Designing a nanobody against the sand fly protein SL1

A tryptophan, with its broad, flat ring, is the most distinctive residue at this site on SL1, a protein from the sand fly Lutzomyia longipalpis. It belongs to a mostly helical surface where isoleucines and tyrosines mix with acidic and basic side chains. The binder was a nanobody of 117 residues.

Target sequence, possibly a single domain of the protein: MNHLCFIIIALFFLVQQSLAEHPEEKCIRELARTDENCILHCTYSYYGFVDKNFRIAKKHVQKFKKILVTFDAVPKKEKKKLLEHIEACADSANADQPQTKDEKCTKINKYYRCVVDGKILPWNSYADAIIKFDKTLNV

Starting nanobody: EVQLVESGGGLVQPGGSLRLSCVGSGRRFRIAYEGWYRQAPGQEPEFLARIFRSGGTDYADSVKGRFTISRDLAKSTVYLQMDYLKPEDTAVYYCNARFSPVRLGAWGQGTQVTVSS

Predicted starting complex, target first:
């Protein structure tokens, strides 16, 4: 009986390790039922595009810019325009003074919608870059 | 572009059953979760059921025990089995998908369900 218990316990630990959860999947599991509008903030905090206190600091804007440039979200000739666009979106989002958690999460969603505007940064181009970036992260 | 198409709606008598299907097509993205919502005329949309990529499910209290969400990964299809239907279940039913990591949702155009004797 002791050997069977050790085998079951060992198998349990191996299964846990093989089922390591991607951080965005954790965000979805924890928030989808109660705070669906906050999932983006959770995900962007993991990516370094914002922080856990809903701040869009200079370093977070630089990370977002770097990732979108590194993964070719736009053609080379459009990169300067993209970077100026991201800065403008960050300035606009930082002008908000949200008080509730829901308003803070909405601020982050508005920041995203500003950046991914369908013109300077079309959604498919954004998606391609973010998928490539996400693949470089540990699961 | 991702497209979702609902089917399986129709007219059914009270106490009857329907099975709705939602077929996804277009560019593949990693699905975070899929769900069903409904909207009756003059009402706000109502969440019904959600299935996560992990297989976990979530149901609105109004339909728990009567509705079952499921999926067939091979067919890229999500189902809503609706049993013991009541006249108040009359609505347009929409499927929805949310993608990871890109934070985009897709919605179908809806399928009408009418429960009437």
């Amino acid at each position: 009986m002791n050997h069977l218990c050790f085998i079951i316990i060992a198998l349990f630990f191996l299964v846990q390790q093989s089922l390591a959860e991607h951080p965005e999947e954790k965000c979805i599991r924890e928030l989808a039922r109660t705070d669906e509008n906050c999932i983006l903030h959770c995900t962007y905090s993991y990516y370094g595009f914002v922080d856990k206190n809903f701040r869009i600091a200079k370093k977070h804007v630089q990370k977002f810019k770097k990732i979108l440039v590194t993964f070719d979200a736009v053609p080379k000739k459009e990169k300067k325009k993209l970077l100026e666009h991201i800065e403008a979106c960050a300035d606009s989002a930082n002008a908000d003074q949200p008080q509730t958690k829901d308003e803070k999460c909405t601020k982050i969603n508005k920041y995203y919608r500003c950046v991914v505007d369908g013109k300077i940064l079309p959604w498919n181009s954004y998606a391609d870059a973010i998928i490539k970036f996400d693949k470089t992260l540990n699961v | 572009e991702v497209q979702l198409v609902e089917s399986g709606g129709g007219l059914v008598q009270p106490g009857g059953s329907l099975r709705l299907s939602c077929v996804g097509s277009g560019r593949r993205f990693r699905i975070a979760y899929e769900g069903w919502y409904r909207q009756a005329p003059g009402q706000e949309p109502e969440f019904l059921a959600r299935i996560f990529r992990s297989g976990g499910t979530d149901y609105a209290d109004s339909v728990k025990g009567r509705f079952t969400i499921s999926r067939d990964l091979a067919k890229s299809t999500v189902y809503l089995q609706m049993d013991y239907l009541k006249p108040e279940d009359t609505a347009v039913y929409y499927c929805n998908a949310r993608f990871s990591p890109v934070r985009l949702g897709a919605w179908g155009q809806g399928t009408q369900v009418t429960v009437s004797s």

Residues are numbered sequentially along each chain, not by an antibody scheme. All structures and effects described here came from computation, and none was measured in an experiment.

In the starting model, the nanobody used all three of its binding loops. In CDR1, Phe29 lay against that tryptophan, the target's Trp123, while Tyr33 rested on the target's Ile28 and Ala32 and hydrogen-bonded to Glu36. In CDR2, Arg50 met the target's Ala32, Phe52 met Ile28, and Asp58 formed a salt bridge with Arg33. In CDR3, Arg98 paired with the target's Glu36, Ser100 hydrogen-bonded to Glu24, and Pro101 sat against Ile130 and Ile131. Each round altered the best design so far and was judged against it.

Round 1. Changing Leu104 to Tyr in the binder's CDR3 left predicted binding about as it was. The leucine had no consistent contact with the target, so there was little to lose directly. The variant could not be placed reliably on the target, which left the tyrosine's role unknown. The starting design stayed in place.

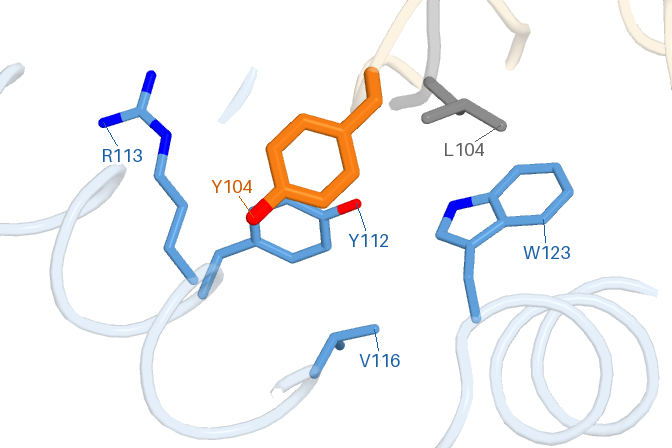
Leu104 to Tyr, laid onto the earlier pose near the target's Tyr112, Arg113, Val116 and Trp123, with the old side chain gray, the new one orange and target residues blue. Here and below, any dashes link polar atoms that lie close in one sampled model; the text follows the consensus of the predictions, so the two can differ.

Round 2. Relative to the best design so far, Tyr33 to Leu in CDR1 weakened the predicted association. The tyrosine had offered a ring to the target's Ile28 and Ala32 and a hydrogen bond to Glu36. Leucine is also hydrophobic, but it is shorter and has no hydroxyl, so it probably could not fill the same role. That remains an inference, since the variant had no dependable pose. Tyr33 was kept.

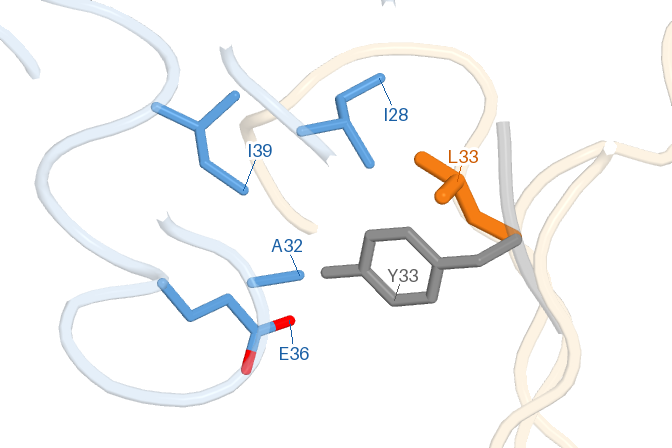
Tyr33 to Leu, laid onto the earlier pose, with the target's Ile28, Ala32, Glu36 and Ile39.

Round 3. Here Arg30 to Ser, in CDR1, was examined. Modelled binding was essentially unaffected. The arginine had no stable partner on the target in this design, which may be why trading a long, charged side chain for a small, neutral one mattered little. The variant's position on the target was uncertain, and the change was not adopted.

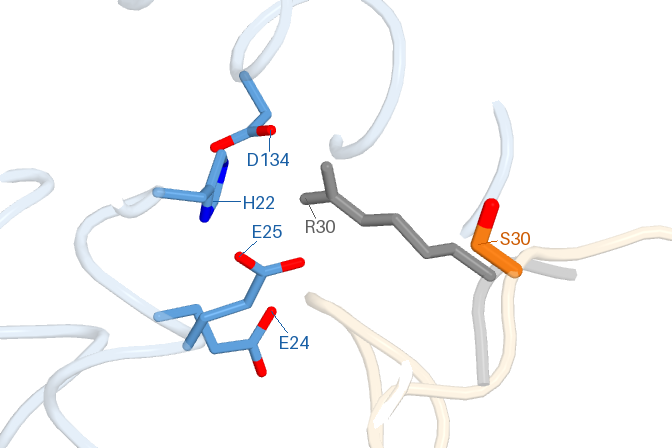
Arg30 to Ser, with the target's His22, Glu24, Glu25 and Asp134.

Round 4. Thr57 to Asp in the binder's CDR2 made no real difference to computed binding. Neither residue held a lasting contact with the target. An added negative charge helps most when it reaches a positive partner, and this one apparently found none. Thr57 stayed.

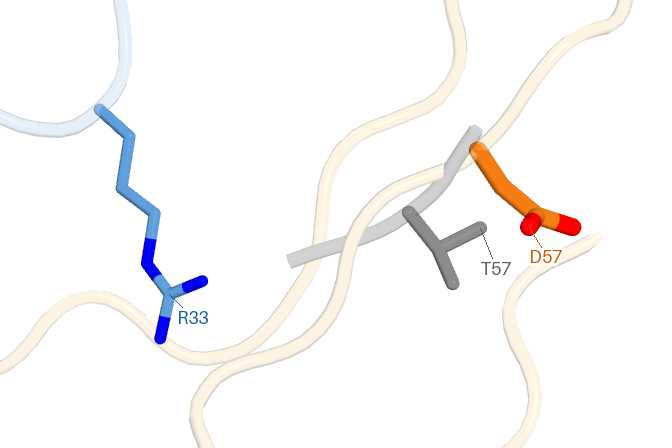
Thr57 to Asp, with the target's Arg33.

Round 5. Compared with the best design so far, Arg98 to Glu in CDR3 loosened the predicted association. The arginine had formed a salt bridge with the target's Glu36. Reversing its charge would remove that attraction and could set one acid against another. This is the likely explanation, although the model gave no trustworthy placement to confirm it. Arg98 was retained.

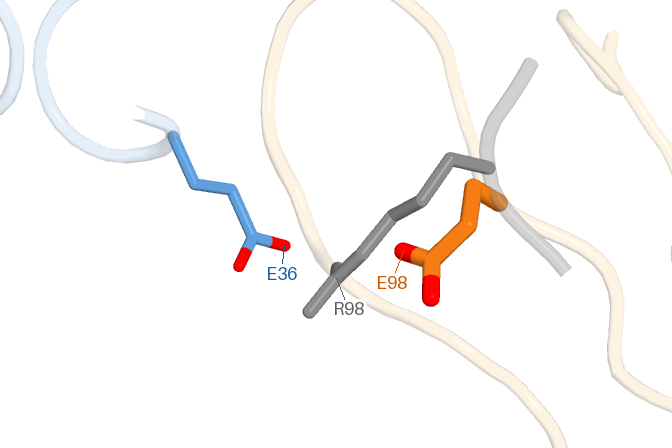
Arg98 to Glu, with the target's Glu36.

Round 6. This round examined Val102 to Asn in CDR3. Predicted binding was enhanced. The valine had only grazed the target's Glu24, whereas the asparagine lay against Leu40 and made a backbone hydrogen bond with Tyr112. The binder's Arg98 also picked up contact with the target's Ile39. The small polar residue seems to have let the loop settle against a part of the site that the valine had not used. Asn102 was carried forward.

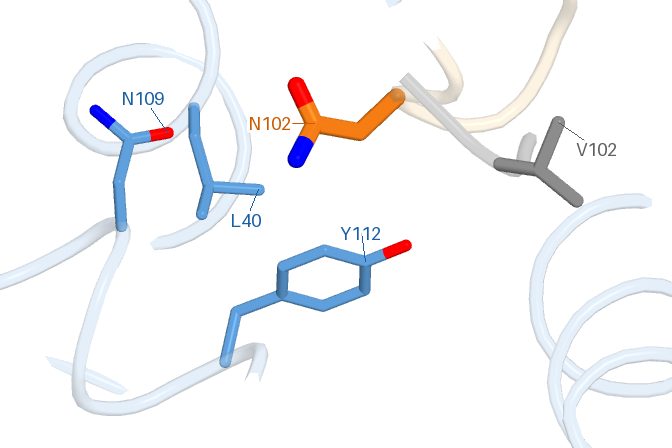
Val102 to Asn, with the old binder laid onto the new pose beside the target's Leu40, Asn109 and Tyr112.

Round 7. Arg103 to Asp in the binder's CDR3 left expected binding roughly unchanged. The arginine had lain against the target's Trp123, which the shorter aspartate only brushed. Elsewhere, the binder's Phe52, Ser100 and Pro101 gained contact with the target's Glu25, Ile131 and Tyr126, respectively. Meanwhile, its Tyr33 and Arg50 left the target's Ala32, and Tyr33 lost its hydrogen bond to Glu36. The gains and losses may have cancelled, and the round 6 design remained the best so far.

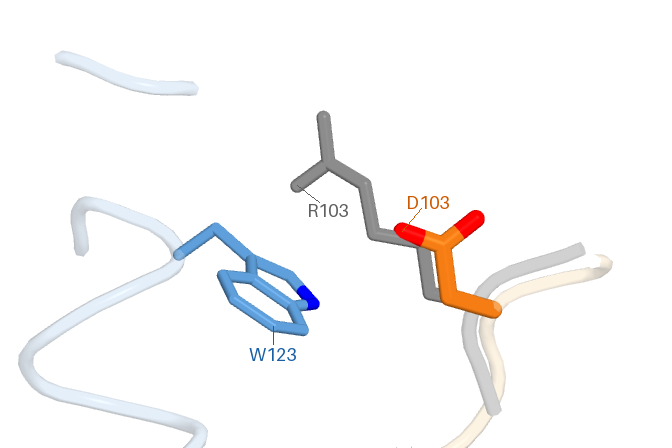
Arg103 to Asp, with the target's Trp123.

Round 8. Against the best design so far, Tyr59 to His in CDR2 did not appreciably alter the predicted association. Both rings made only glancing contact with the target's Arg33, suggesting that this position was too peripheral for the swap to matter. Tyr59 was left in place.

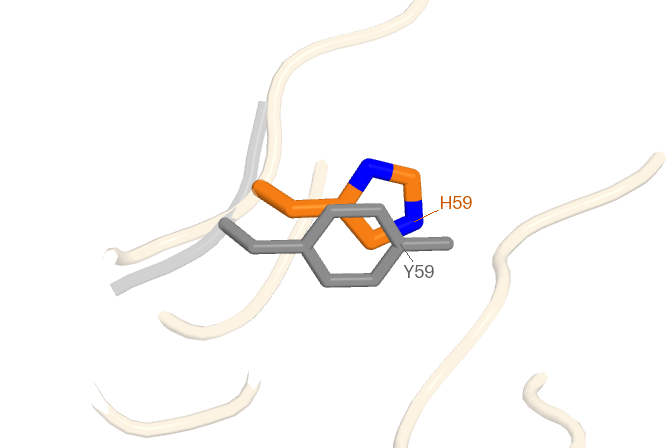
Tyr59 to His, with no target residue close enough to be drawn.

Round 9. Here the change was Pro101 to Phe in CDR3. Computed binding was greatly enhanced. The proline had touched the target's Trp123, Ala127, Ile130 and Ile131. The phenylalanine gave up Trp123, kept the others, and extended to Glu24, Tyr47 and Tyr126, with backbone hydrogen bonds to Glu24 and Tyr112. A large aromatic ring probably filled this hydrophobic patch more completely, and replacing proline also frees a backbone NH for hydrogen bonding. CDR1 rearranged too. Phe29 left the target's Trp123 and Tyr33 left Ala32, while Arg30 moved away from the like-charged Lys135 and onto Trp123, Asn124 and Ala127. Phe101 joined Asn102 in the best design so far.

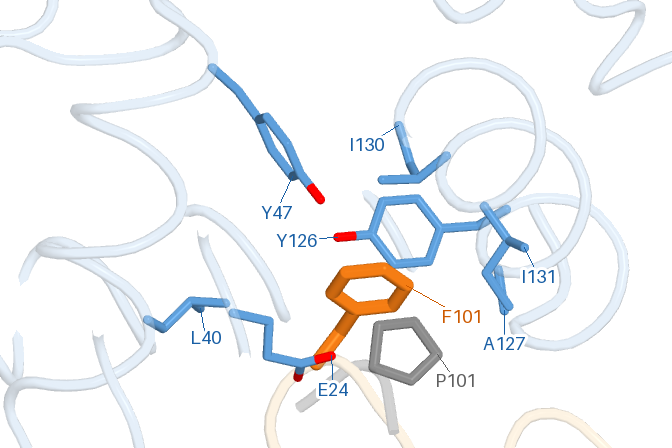
Pro101 to Phe, with the target's Glu24, Leu40, Tyr47, Tyr126, Ala127, Ile130 and Ile131.

Round 10. Asp58 to Leu in the binder's CDR2, together with Ser100 to Val in CDR3, sharply weakened predicted binding. Asp58 had formed a salt bridge with the target's Arg33, while the leucine merely skimmed Arg29. Ser100 had hydrogen-bonded to the target's Glu24, while the valine leaned on Trp123 and Ile131. The binder's Arg30, Arg50 and Arg53 also lost their respective contacts with Ala127, Ile28 and Ile131. The new hydrophobic contact apparently did not make up for these losses, but the blame could not be assigned to either change alone. Both were discarded.

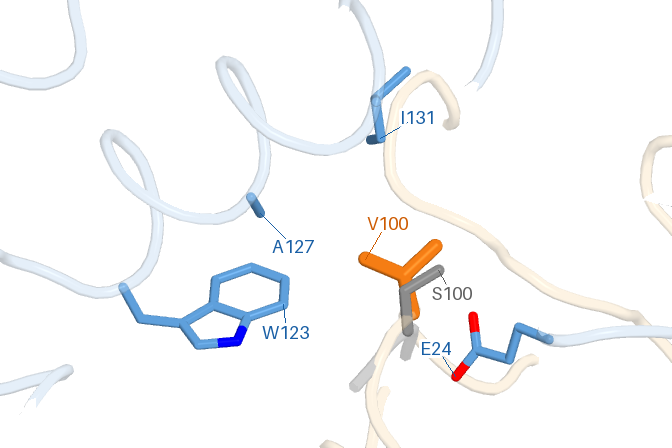
Ser100 to Val, with the target's Glu24, Trp123, Ala127 and Ile131.

Round 11. Relative to the best design so far, Phe52 to Leu in CDR2 greatly weakened the modelled association. The phenylalanine had spanned the target's Glu25, Ile28 and Arg29, and the leucine held only Ile28. The binder's Arg53 and Ser54 gained a salt bridge and a backbone hydrogen bond, respectively, with Glu25. In CDR1, Phe29 returned to the target's Trp123 as Arg30 lost Trp123, Asn124 and Ala127. Leucine probably covered this stretch of helix less well than the flat ring did. Phe52 was kept.

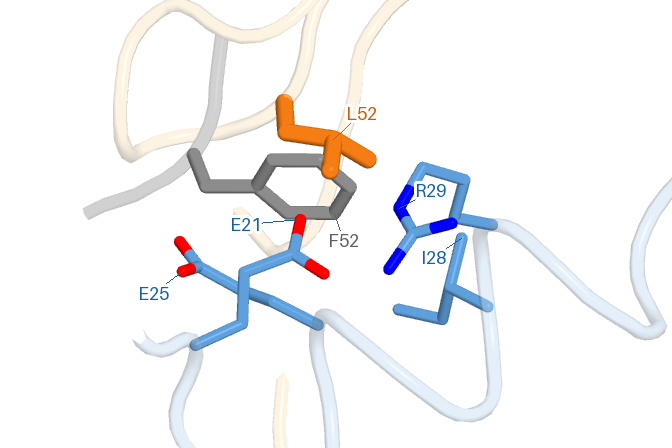
Phe52 to Leu, with the target's Glu21, Glu25, Ile28 and Arg29.

Round 12. Next, Phe52 to Tyr was examined. Predicted binding was greatly diminished. The tyrosine still lay against the target's Glu25 and Ile28 but no longer against Arg29. Both replacements at this position thus lost Arg29, hinting that the fit depended on phenylalanine's exact shape. Even so, the contacts do not fully explain so large a penalty for an added hydroxyl. Phe52 again stayed.

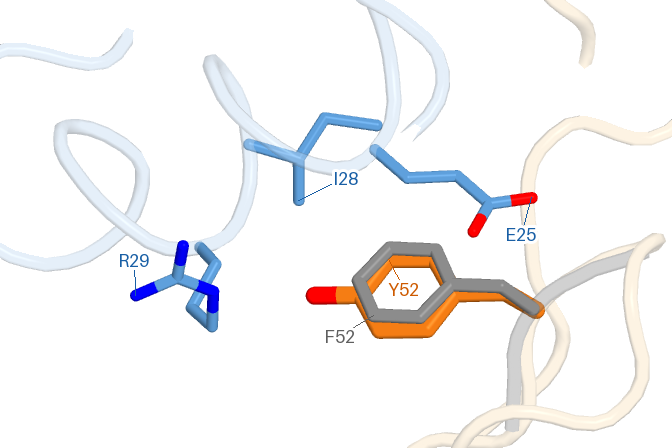
Phe52 to Tyr, with the target's Glu25, Ile28 and Arg29.

Round 13. Ala32 to His in the binder's CDR1 cut expected binding substantially. The alanine had sat lightly against the target's Glu24 and Ile28. The histidine pressed against both and hydrogen-bonded to Glu24, but the whole nanobody shifted. Its Phe29 moved onto the target's Trp123, Ala127 and Ile131, while Arg30 lost Trp123, Asn124 and Ala127. The larger side chain may have bought local contact at the expense of the overall fit. The alanine was retained.

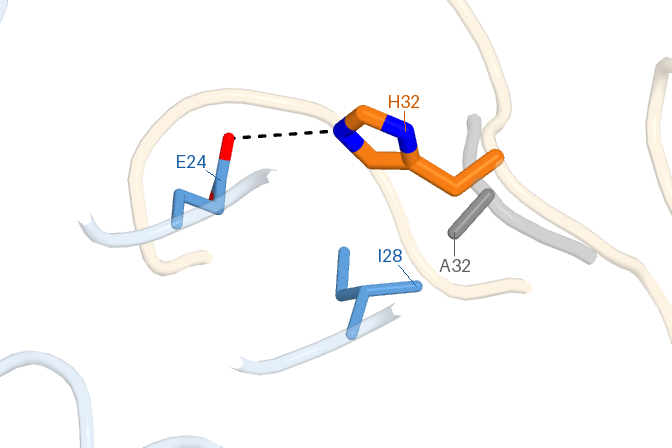
Ala32 to His, with the old binder laid onto the new pose beside the target's Glu24 and Ile28.

Round 14. Compared with the best design so far, Arg50 to Tyr and Asp58 to Gly, both in CDR2, left the predicted association far weaker. Arg50 had rested on the target's Ile28, whereas the tyrosine only brushed Gln16 in a shifted pose. Glycine, with no side chain, could not replace the salt bridge to the target's Arg33. The binder's Thr57 also lost a backbone hydrogen bond to Arg29, although Arg98 gained contact with Ile28. As in round 10, a large decline accompanied the removal of Asp58, but neither round tested that alone. The pair was dropped.

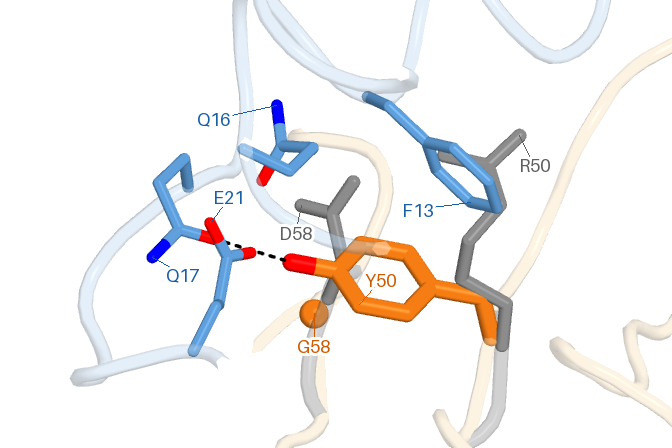
Arg50 to Tyr and Asp58 to Gly, with the old binder laid onto the new pose beside the target's Phe13, Gln16, Gln17 and Glu21.

Round 15. Here Gly56 to Ser in CDR2 and Arg103 to Asp in CDR3 were examined together. Modelled binding was enhanced. The glycine had scarcely reached the target's Glu25, while the serine hydrogen-bonded to Glu25 and Arg29. Position 103 traded the target's Trp123 for contact with Asn109 and a salt bridge to Arg113. The binder's Arg53 gained a salt bridge with Glu24 as Ser100 lost its hydrogen bond there, and Arg98 picked up Ile28 and Ile39. Asp103 had made little difference in round 7, but that design lacked Phe101, so the gain cannot be credited to the serine alone. Both changes were kept.

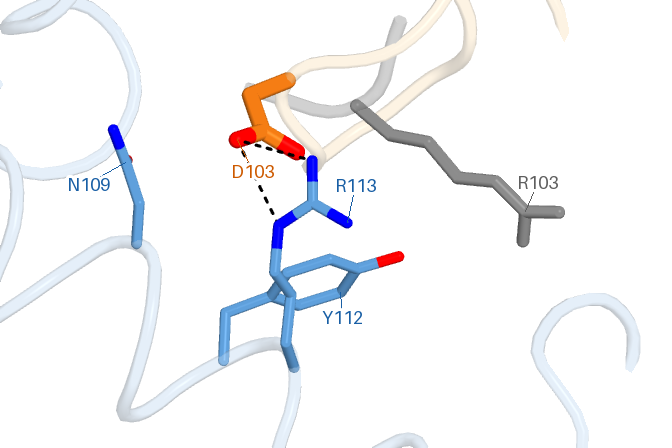
Arg103 to Asp, with the old binder laid onto the new pose beside the target's Asn109, Tyr112 and Arg113.

The round 15 design was the best overall. It carried Gly56 to Ser, Pro101 to Phe, Val102 to Asn and Arg103 to Asp. Its interface was modelled with confidence, and it was predicted to bind far better than the starting nanobody.

Final nanobody: EVQLVESGGGLVQPGGSLRLSCVGSGRRFRIAYEGWYRQAPGQEPEFLARIFRSGSTDYADSVKGRFTISRDLAKSTVYLQMDYLKPEDTAVYYCNARFSFNDLGAWGQGTQVTVSS

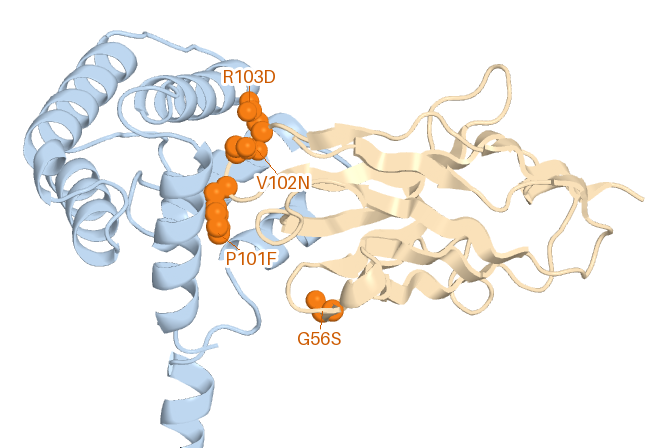
The whole final complex, with the target pale blue, the binder pale orange and the side chains that differ from the start shown as orange spheres.

The predictions favored a binder anchored by phenylalanines at positions 101 and 52. Phe101 covered the target's hydrophobic patch of Tyr47, Tyr126, Ile130 and Ile131, while Phe52 lay along Glu25, Ile28 and Arg29. They also favored a tyrosine at 33 against the target's Ile28, a positive charge at 98 facing Glu36, and an asparagine at 102 beside Tyr112. Serine at 56 and aspartate at 103 were favored as a pair, supplying hydrogen bonds to the target's Glu25 and Arg29 and a salt bridge to Arg113. In the final model, the target's Trp123 was met by the binder's Arg30, Phe99 and Ser100, with Arg30 also pairing with Asp128.

The predictions argued against leucine or tyrosine at 52, leucine at 33, an acid at 98 and a side chain as bulky as histidine at 32. Replacing Asp58 along with either Arg50 or Ser100 was also costly, and the changes tried at 57, 59 and 104 offered nothing. Above all, they favored side chains that added contact while preserving the overall fit, since a new hydrogen bond counted for little when the rest of the nanobody was displaced.